Biochemist: This site on pseudaminic acid cytidylyltransferase from Alphaproteobacteria mixes acidic side chains, exposed backbone and hydrophobic patches. How can a nanobody cover the greasy parts while satisfying the polar groups it buries?

The target is: MQSKLTRNSLAVIPARAGSKRIPEKNIRLFHGKPVITYAIHTAINSGLFEKIIVSTDSEKIAEIAIKEGAEVPFIRPSFISDDHATTAEVLNHALIKNNATDCFEFACCIYPVTPFLTISDLENGFQLLNTKDAKSTFGATEFNTPISRAFNECPEGKMKMLWPHHSVSRTQDLQHSFYDSGQFYWIKVDEFIKKPELFTDNTYAIKIPNWRSHDIDTEDDWQRAELIYRALQMEKI

The starting nanobody is: QVQLQESGGGLVQAGGSLRLSCAASGSILSLYGSTWYRQAPGKQREWVATMATSGRTFYASSVEGRFTLSRDNAKNTVYLQMNSLKPEDTAVYYCNLRSGADHYWGQGTQVTVSS

The two are predicted to dock like this:
Amino acid sequence: MQSKLTRNSLAVIPARAGSKRIPEKNIRLFHGKPVITYAIHTAINSGLFEKIIVSTDSEKIAEIAIKEGAEVPFIRPSFISDDHATTAEVLNHALIKNNATDCFEFACCIYPVTPFLTISDLENGFQLLNTKDAKSTFGATEFNTPISRAFNECPEGKMKMLWPHHSVSRTQDLQHSFYDSGQFYWIKVDEFIKKPELFTDNTYAIKIPNWRSHDIDTEDDWQRAELIYRALQMEKI
Amino acid sequence: QVQLQESGGGLVQAGGSLRLSCAASGSILSLYGSTWYRQAPGKQREWVATMATSGRTFYASSVEGRFTLSRDNAKNTVYLQMNSLKPEDTAVYYCNLRSGADHYWGQGTQVTVSS
Repeated sequence: MQSKLTRNSLAVIPARAGSKRIPEKNIRLFHGKPVITYAIHTAINSGLFEKIIVSTDSEKIAEIAIKEGAEVPFIRPSFISDDHATTAEVLNHALIKNNATDCFEFACCIYPVTPFLTISDLENGFQLLNTKDAKSTFGATEFNTPISRAFNECPEGKMKMLWPHHSVSRTQDLQHSFYDSGQFYWIKVDEFIKKPELFTDNTYAIKIPNWRSHDIDTEDDWQRAELIYRALQMEKI
Repeated sequence: QVQLQESGGGLVQAGGSLRLSCAASGSILSLYGSTWYRQAPGKQREWVATMATSGRTFYASSVEGRFTLSRDNAKNTVYLQMNSLKPEDTAVYYCNLRSGADHYWGQGTQVTVSS
């Protein structure tokens, strides 16, 4: 009988129970479904992953994840379930618990509140990971305003530019700047285990349009997201 | 219940070509991601190529430009066209279909490339 040992892609969806601003955010209903369901189904429907797991400290979240077709092979221990646990720490723990160096060449961390993440986003990230021989790829969004002209607020409320020499630069002469859209992170398992970092000297980004790259942290963010989703459903009609 | 039948393996001289087939029964192939793996004696199983459910294809660097993954939905079959074969391509090739927790494997087909 042949072994079931395989080496392809693992999806990891980190979803702890705790949330300060939106109670039970990861399972709050979004257009009739627990919002984590969208991430799970996008991962399943992509066909890219041999295993899709949810890392959670909550039995309630675990039950929903299993019902929607993900696996919950462990309960996340409390020491990496608090406010200070990094995404890299949670991903590393999930990889170790799944023997990922033996079983998977690639992994993708997918955030649980990403109702606008598309299959194409995941595909493009995987393509870059392989064609650039990158250590990681992620979704990024361009800043609306040149970050080269950013200010810091000092303790007394004074405003100081981060880079004063750019105060006279023309906007068209400034570098394009991007921020992490907070949606997904592809990594090579062997490289990540050696040094658990999402952002390395060999990291590339898939550019995510501004209108669908928002972190959903507040009730206002949630309401905006629901409006955007409804508009997208109307276009399908 | 999905069942897979791999075929098309055999002996070929270096520089030659083979086409592997993975025929599925009991399910609609386009609903699944599919992946080819290979394993040479005494080595780890290695990823060769993946087709997403969209039909988009991805290749390991060792086979990029030489191997082409395709599917025929009418025949419910995935194909791996292997061109410019090298002795290091010698292995048992396995087809995998997956959707969520559902995974299906074939028995494998031997490819041997002689110098």

Structural biologist: All structures here are predicted, and every verdict on binding is computed from them, not measured. Numbering runs sequentially along each chain, without an antibody scheme.

Biochemist: Take valine in place of Thr53, arginine in place of Ser54, serine in place of Phe58 and lysine in place of Asn96.

Structural biologist: In CDR2, Thr53 hydrogen-bonds to the target backbone at Asn45 and Ser46, Ser54 bonds to target Glu123, and Phe58 lies against target Leu48, Glu123, Phe126 and Gln127. Asn96, in CDR3, grazes target Glu50. The modelled interface deteriorates sharply, leaving no reliable pose. Lost aromatic packing may contribute, but no mutation is isolated.

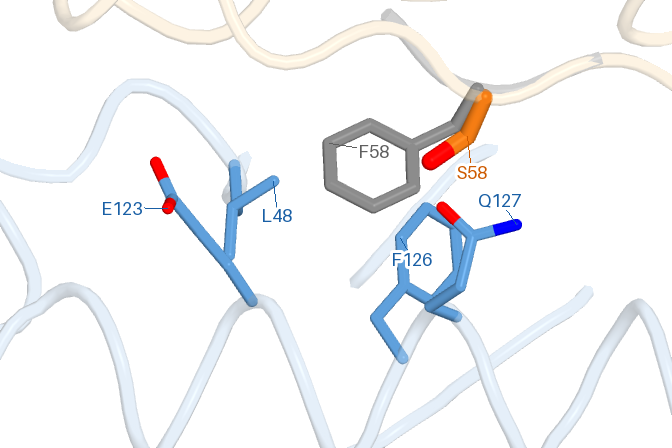
Serine (orange) in place of Phe58 (gray), overlaid on the earlier pose, with target Leu48, Glu123, Phe126 and Gln127 in blue. These views use one predicted model apiece and draw its polar contacts as dashes; a bond that most other predictions lack is treated as absent in the text.

Biochemist: And asparagine in place of His103?

Structural biologist: This CDR3 histidine rests on target Glu50 and bonds to its backbone. The mutation is predicted to be strongly deleterious. Placement becomes uncertain, perhaps because this design depends on the ring's packing.

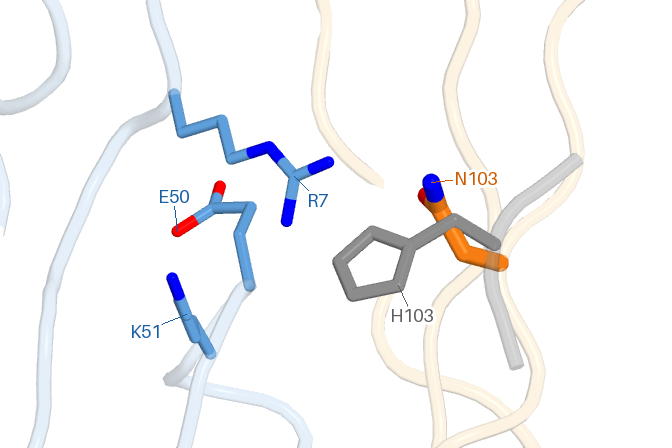
Asparagine in place of His103, near target Arg7, Glu50 and Lys51.

Biochemist: What about arginine in place of Ala101?

Structural biologist: Ala101, in CDR3, brushes target Gly69 and Glu71. The change is predicted to be neutral, so the incumbent, our best design so far, stays. Arginine packs against both and bonds to the backbone of target Ile66, but framework Trp47 loses contact with target Asn130, possibly offsetting the gain.

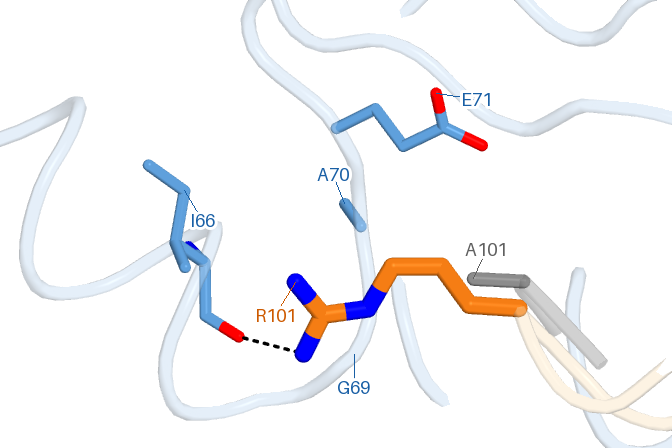
Arginine in place of Ala101, near target Ile66, Gly69 and Glu71.

Biochemist: Asparagine in place of Gly33?

Structural biologist: This CDR1 glycine just meets target Gly47. The modelled interface deteriorates greatly, with no dependable pose. There may be no room for a side chain.

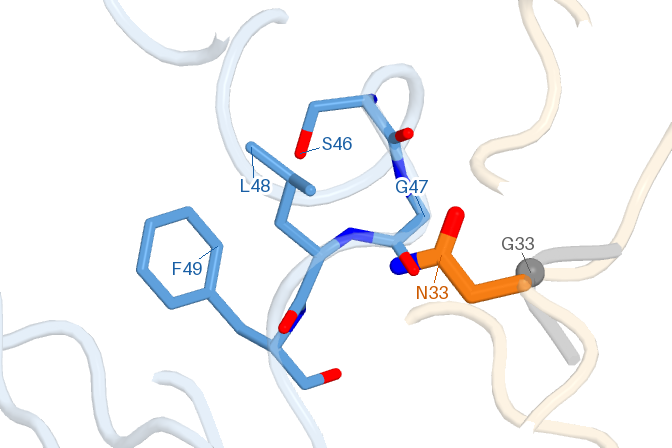
Asparagine in place of Gly33, overlaid on the earlier pose beside target Ser46 through Phe49.

Biochemist: Suppose we combine methionine in place of Tyr32, glycine in place of Ala52, histidine in place of Asn96 and asparagine in place of His103.

Structural biologist: Tyr32, in CDR1, has no steady contact, and Ala52, in CDR2, skims target Ser46, Gly47, Leu48 and Glu123. Asn96 grazes target Glu50, while His103 packs and bonds there. The modelled interface improves, making this mutant the incumbent.

His96 now bonds to target Asn8 and packs against Glu50. Asn103 keeps the histidine's contacts, and Met32 and Gly52 add none. Binder Gln44 loses its bond to target Arg7, and binder Arg98 its packing against Glu50. His96 is a plausible contributor, though the credit cannot be assigned. Since Asn103 is deleterious alone, its effect apparently depends on its companions.

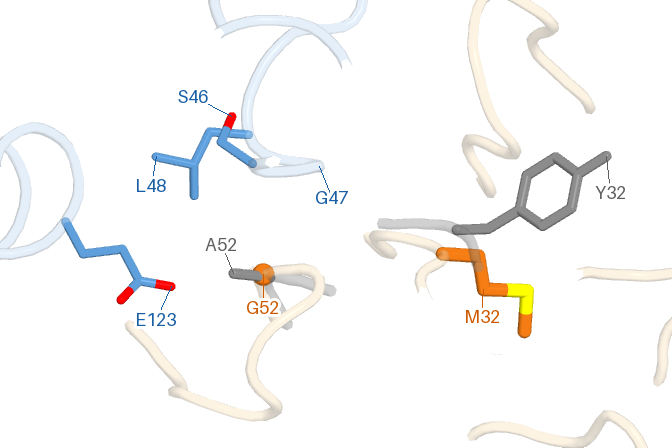
Glycine in place of Ala52 and methionine in place of Tyr32, with target Ser46, Gly47, Leu48 and Glu123.

Biochemist: From there, tyrosine in place of Asn103?

Structural biologist: Asn103 touches target Glu50 and bonds to its backbone. Tyrosine is predicted to be highly deleterious. It keeps those contacts and adds packing and a backbone bond with target Phe49, so the contacts do not explain the result.

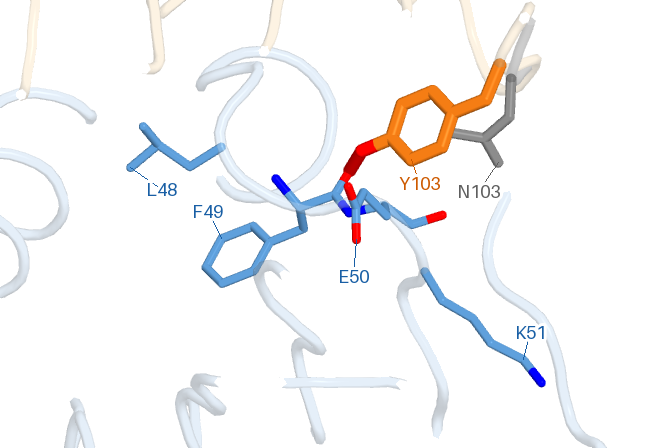
Tyrosine in place of Asn103, near target Phe49 and Glu50.

Biochemist: How does leucine in place of Gly33 fare?

Structural biologist: The glycine still lightly touches target Gly47. The modelled interface deteriorates severely, and no clear pose emerges. With polar and hydrophobic replacements both disfavored, size is the likely problem.

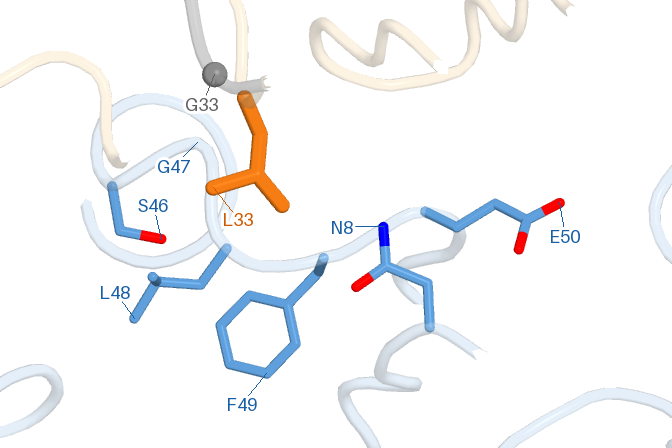
Leucine in place of Gly33, overlaid on the earlier pose near target Asn8 and Ser46 through Glu50.

Biochemist: Consider serine in place of Thr35, histidine in place of Gly52, asparagine in place of Ser54 and glutamine in place of Phe58.

Structural biologist: Thr35, in CDR1, packs and bonds with target Asn8. Gly52 skims the target around Gly47, Ser54 bonds to target Glu123, and Phe58 covers target Leu48 and Phe126. The set is predicted to be strongly deleterious. The pose is unresolved, with crowding at 52 and loss of the phenyl ring among the possible causes.

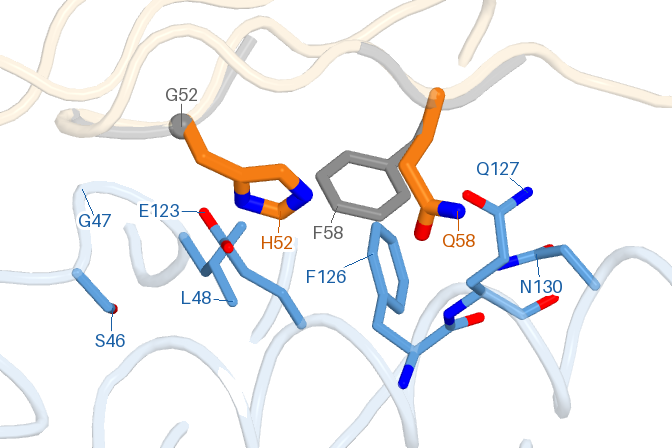
Glutamine in place of Phe58 and histidine in place of Gly52, overlaid on the earlier pose near target Gly47, Leu48, Glu123 and Phe126.

Biochemist: And asparagine in place of Gly52, alone?

Structural biologist: Gly52 sits close to target Ser46, Gly47, Leu48 and Glu123. The modelled interface deteriorates steeply, without a trustworthy pose. Alanine and glycine both fit here, which suggests a tight space.

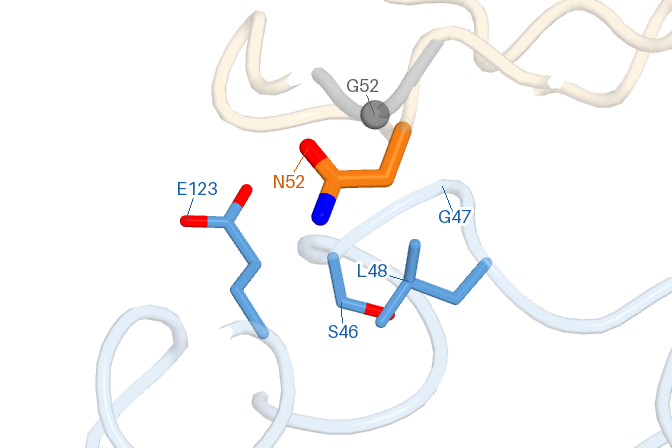
Asparagine in place of Gly52, near target Ser46, Gly47, Leu48 and Glu123.

Biochemist: What of proline in place of Thr50, serine in place of Thr53, tryptophan in place of Phe58 and phenylalanine in place of Arg98?

Structural biologist: Thr50, in CDR2, grazes target Asn8, Leu48 and Phe126, adjoining the patch under Phe58. Thr53 bonds to the target backbone from Asn45 to Gly47, as Arg98 in CDR3 does at Phe49 and Glu50. This combination is predicted to be severely deleterious, and no pose is convincing. Proline may distort the strand, and phenylalanine cannot replace arginine's hydrogen bonds, but the effects are inseparable.

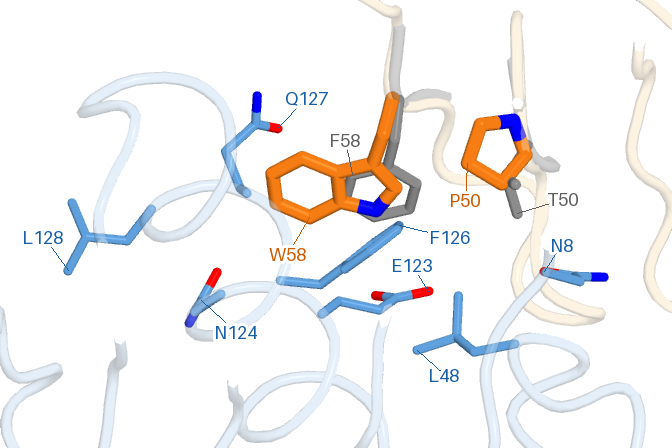
Tryptophan in place of Phe58 and proline in place of Thr50, overlaid on the earlier pose near target Asn8, Leu48 and Phe126.

Biochemist: Tyrosine in place of Phe58?

Structural biologist: The ring contacts target Leu48 and the helix bearing Glu123, Phe126 and Gln127. The modelled interface deteriorates sharply. One added hydroxyl leaves the pose uncertain, perhaps because it clashes or is buried without a partner.

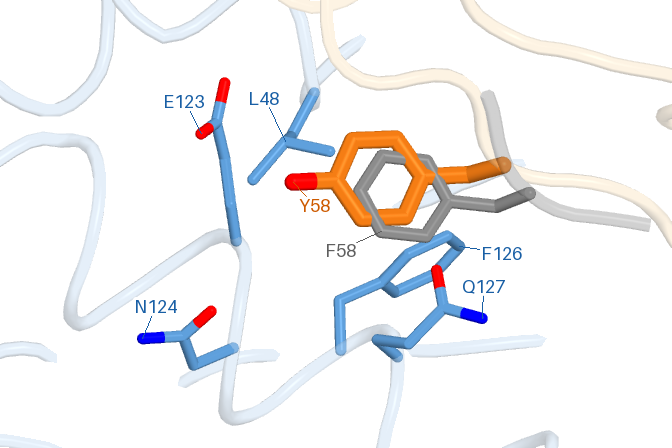
Tyrosine in place of Phe58, near target Leu48, Glu123, Phe126 and Gln127.

Biochemist: Leucine in place of Ala101?

Structural biologist: In the incumbent, Ala101 brushes target Ile44 and Gly69. Leucine is predicted to be beneficial and is carried forward. It packs against both, and binder Met32 gains contact with Ile44, although binder Arg98 stops packing against target Phe49. Leucine probably buries this hydrophobic spot better than short alanine or charged arginine.

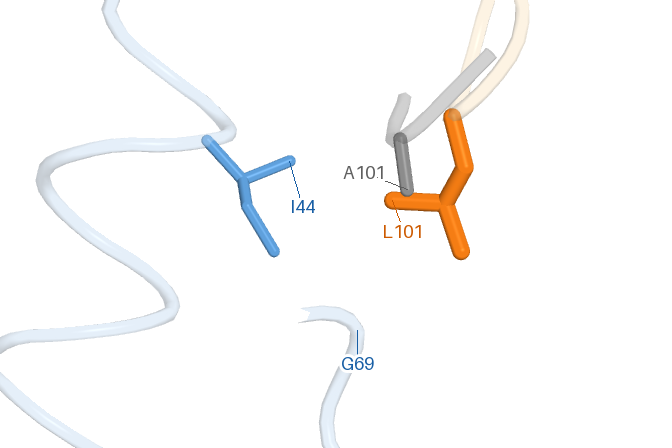
Leucine in place of Ala101, near target Ile44 and Gly69.

Biochemist: What happens with asparagine in place of Thr35?

Structural biologist: Thr35 lies against target Asn8 and hydrogen-bonds to it. The modelled interface deteriorates greatly, with no settled pose. Asparagine is also polar, but its longer amide probably cannot match the hydroxyl's geometry.

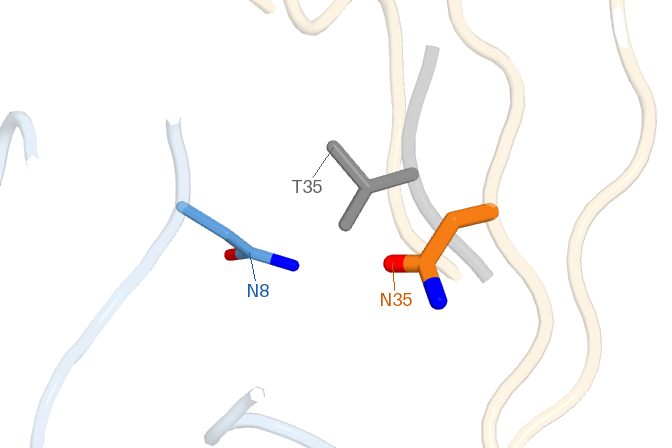
Asparagine in place of Thr35, beside target Asn8.

Biochemist: Proline in place of Arg56?

Structural biologist: This CDR2 arginine forms a salt bridge with target Glu123 and bonds to target Asn124 and Gln127. Proline is predicted to be highly deleterious, and placement becomes unreliable. It cannot make those interactions and also constrains the backbone, so either effect could be responsible.

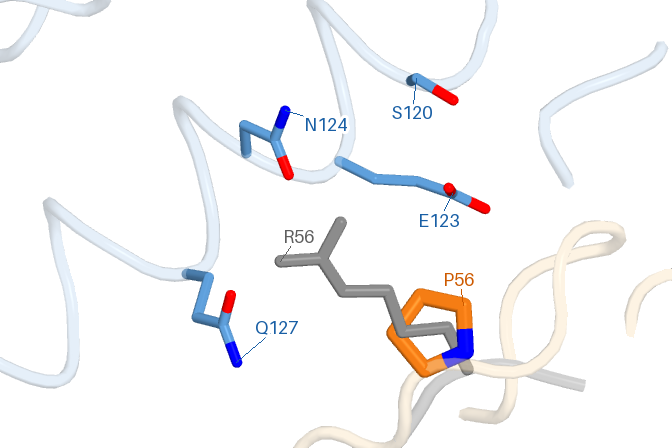
Proline in place of Arg56, near target Glu123, Asn124 and Gln127.

Biochemist: And isoleucine in place of Thr53?

Structural biologist: Thr53 bonds to the backbone of target Asn45, Ser46 and Gly47. The modelled interface deteriorates severely, leaving no credible pose. Isoleucine keeps the branching but trades the hydroxyl for bulk, probably leaving backbone groups unsatisfied.

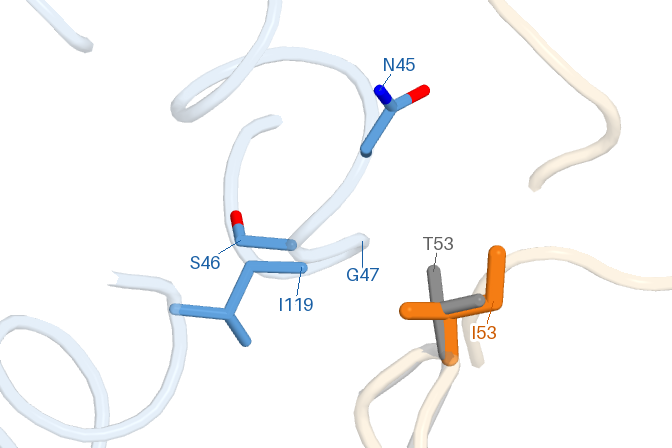
Isoleucine in place of Thr53, near target Asn45, Ser46 and Gly47.

Biochemist: Now take histidine in place of Met32, tyrosine in place of Phe58, glutamate in place of His96 and tryptophan in place of Gly100.

Structural biologist: Met32 contacts target Ile44 and Asn45, Phe58 covers the target's Leu48 patch, His96 rests on target Glu50, and Gly100 in CDR3 grazes Ile44. Together the mutations are predicted to be strongly deleterious, with the pose undetermined. Tyr58 is already disfavored alone, and Glu96 may repel Glu50.

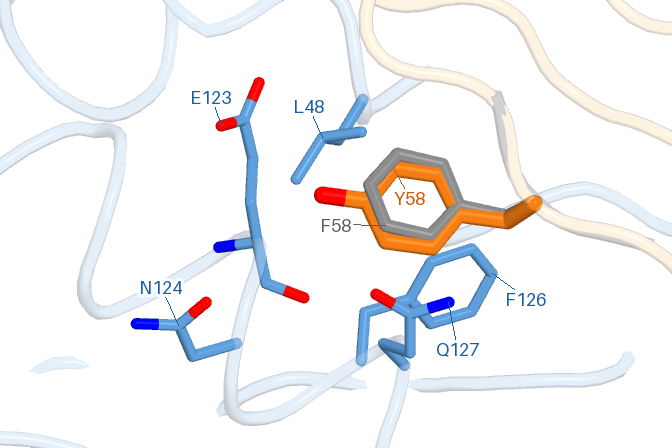
Tyrosine in place of Phe58, overlaid on the earlier pose near target Leu48, Glu123, Phe126 and Gln127.

Biochemist: How about glycine in place of Arg56, valine in place of Tyr59, phenylalanine in place of Leu101 and aspartate in place of Asn103?

Structural biologist: Arg56 pairs with target Glu123, and Tyr59 in CDR2 skims target Asn130. Leu101 covers target Ile44 and Gly69, while Asn103 bonds to the backbone of target Glu50. The modelled interface deteriorates steeply, with no reliable placement. Losing the salt bridge and adding an acid near Glu50 are plausible causes, neither isolated.

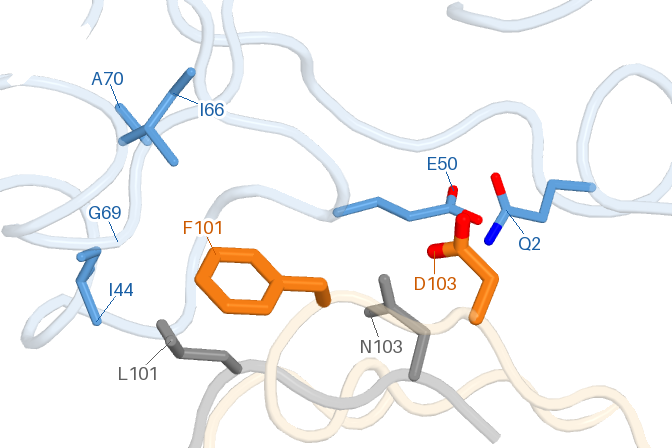
Phenylalanine in place of Leu101 and aspartate in place of Asn103, overlaid on the earlier pose near target Ile44, Glu50 and Gly69.

Biochemist: Which design is best overall?

Structural biologist: The incumbent carrying Met32, Gly52, His96, Leu101 and Asn103. Its modelled interface is confident and improves greatly on the start.

Its sequence is: QVQLQESGGGLVQAGGSLRLSCAASGSILSLMGSTWYRQAPGKQREWVATMGTSGRTFYASSVEGRFTLSRDNAKNTVYLQMNSLKPEDTAVYYCHLRSGLDNYWGQGTQVTVSS

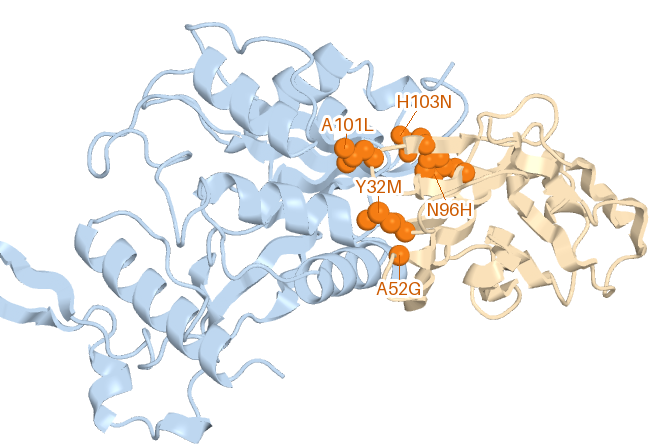
The final complex, with the target pale blue, the binder pale orange and side chains that differ from the start as orange spheres.

Biochemist: So what does this target want from a binder?

Structural biologist: In CDR2, the predictions favor phenylalanine at 58 against target Leu48 and Phe126, arginine at 56 and serine at 54 facing target Glu123, and threonine at 53 bonding to exposed backbone. They also favor threonine at 35 against target Asn8 and an aliphatic leucine at 101 on target Ile44, joined by Met32. Binder His96, Arg98 and Asn103 surround target Glu50, while framework Tyr37, Arg45, Trp47 and Trp105 add contacts that no mutant tests.

The predictions disfavor bulk at binder positions 33 and 52, tyrosine at 58 or 103, and losing the polar groups at 53 or 56. Acids facing target Glu50 also look unfavorable, though that evidence comes only from combined mutations.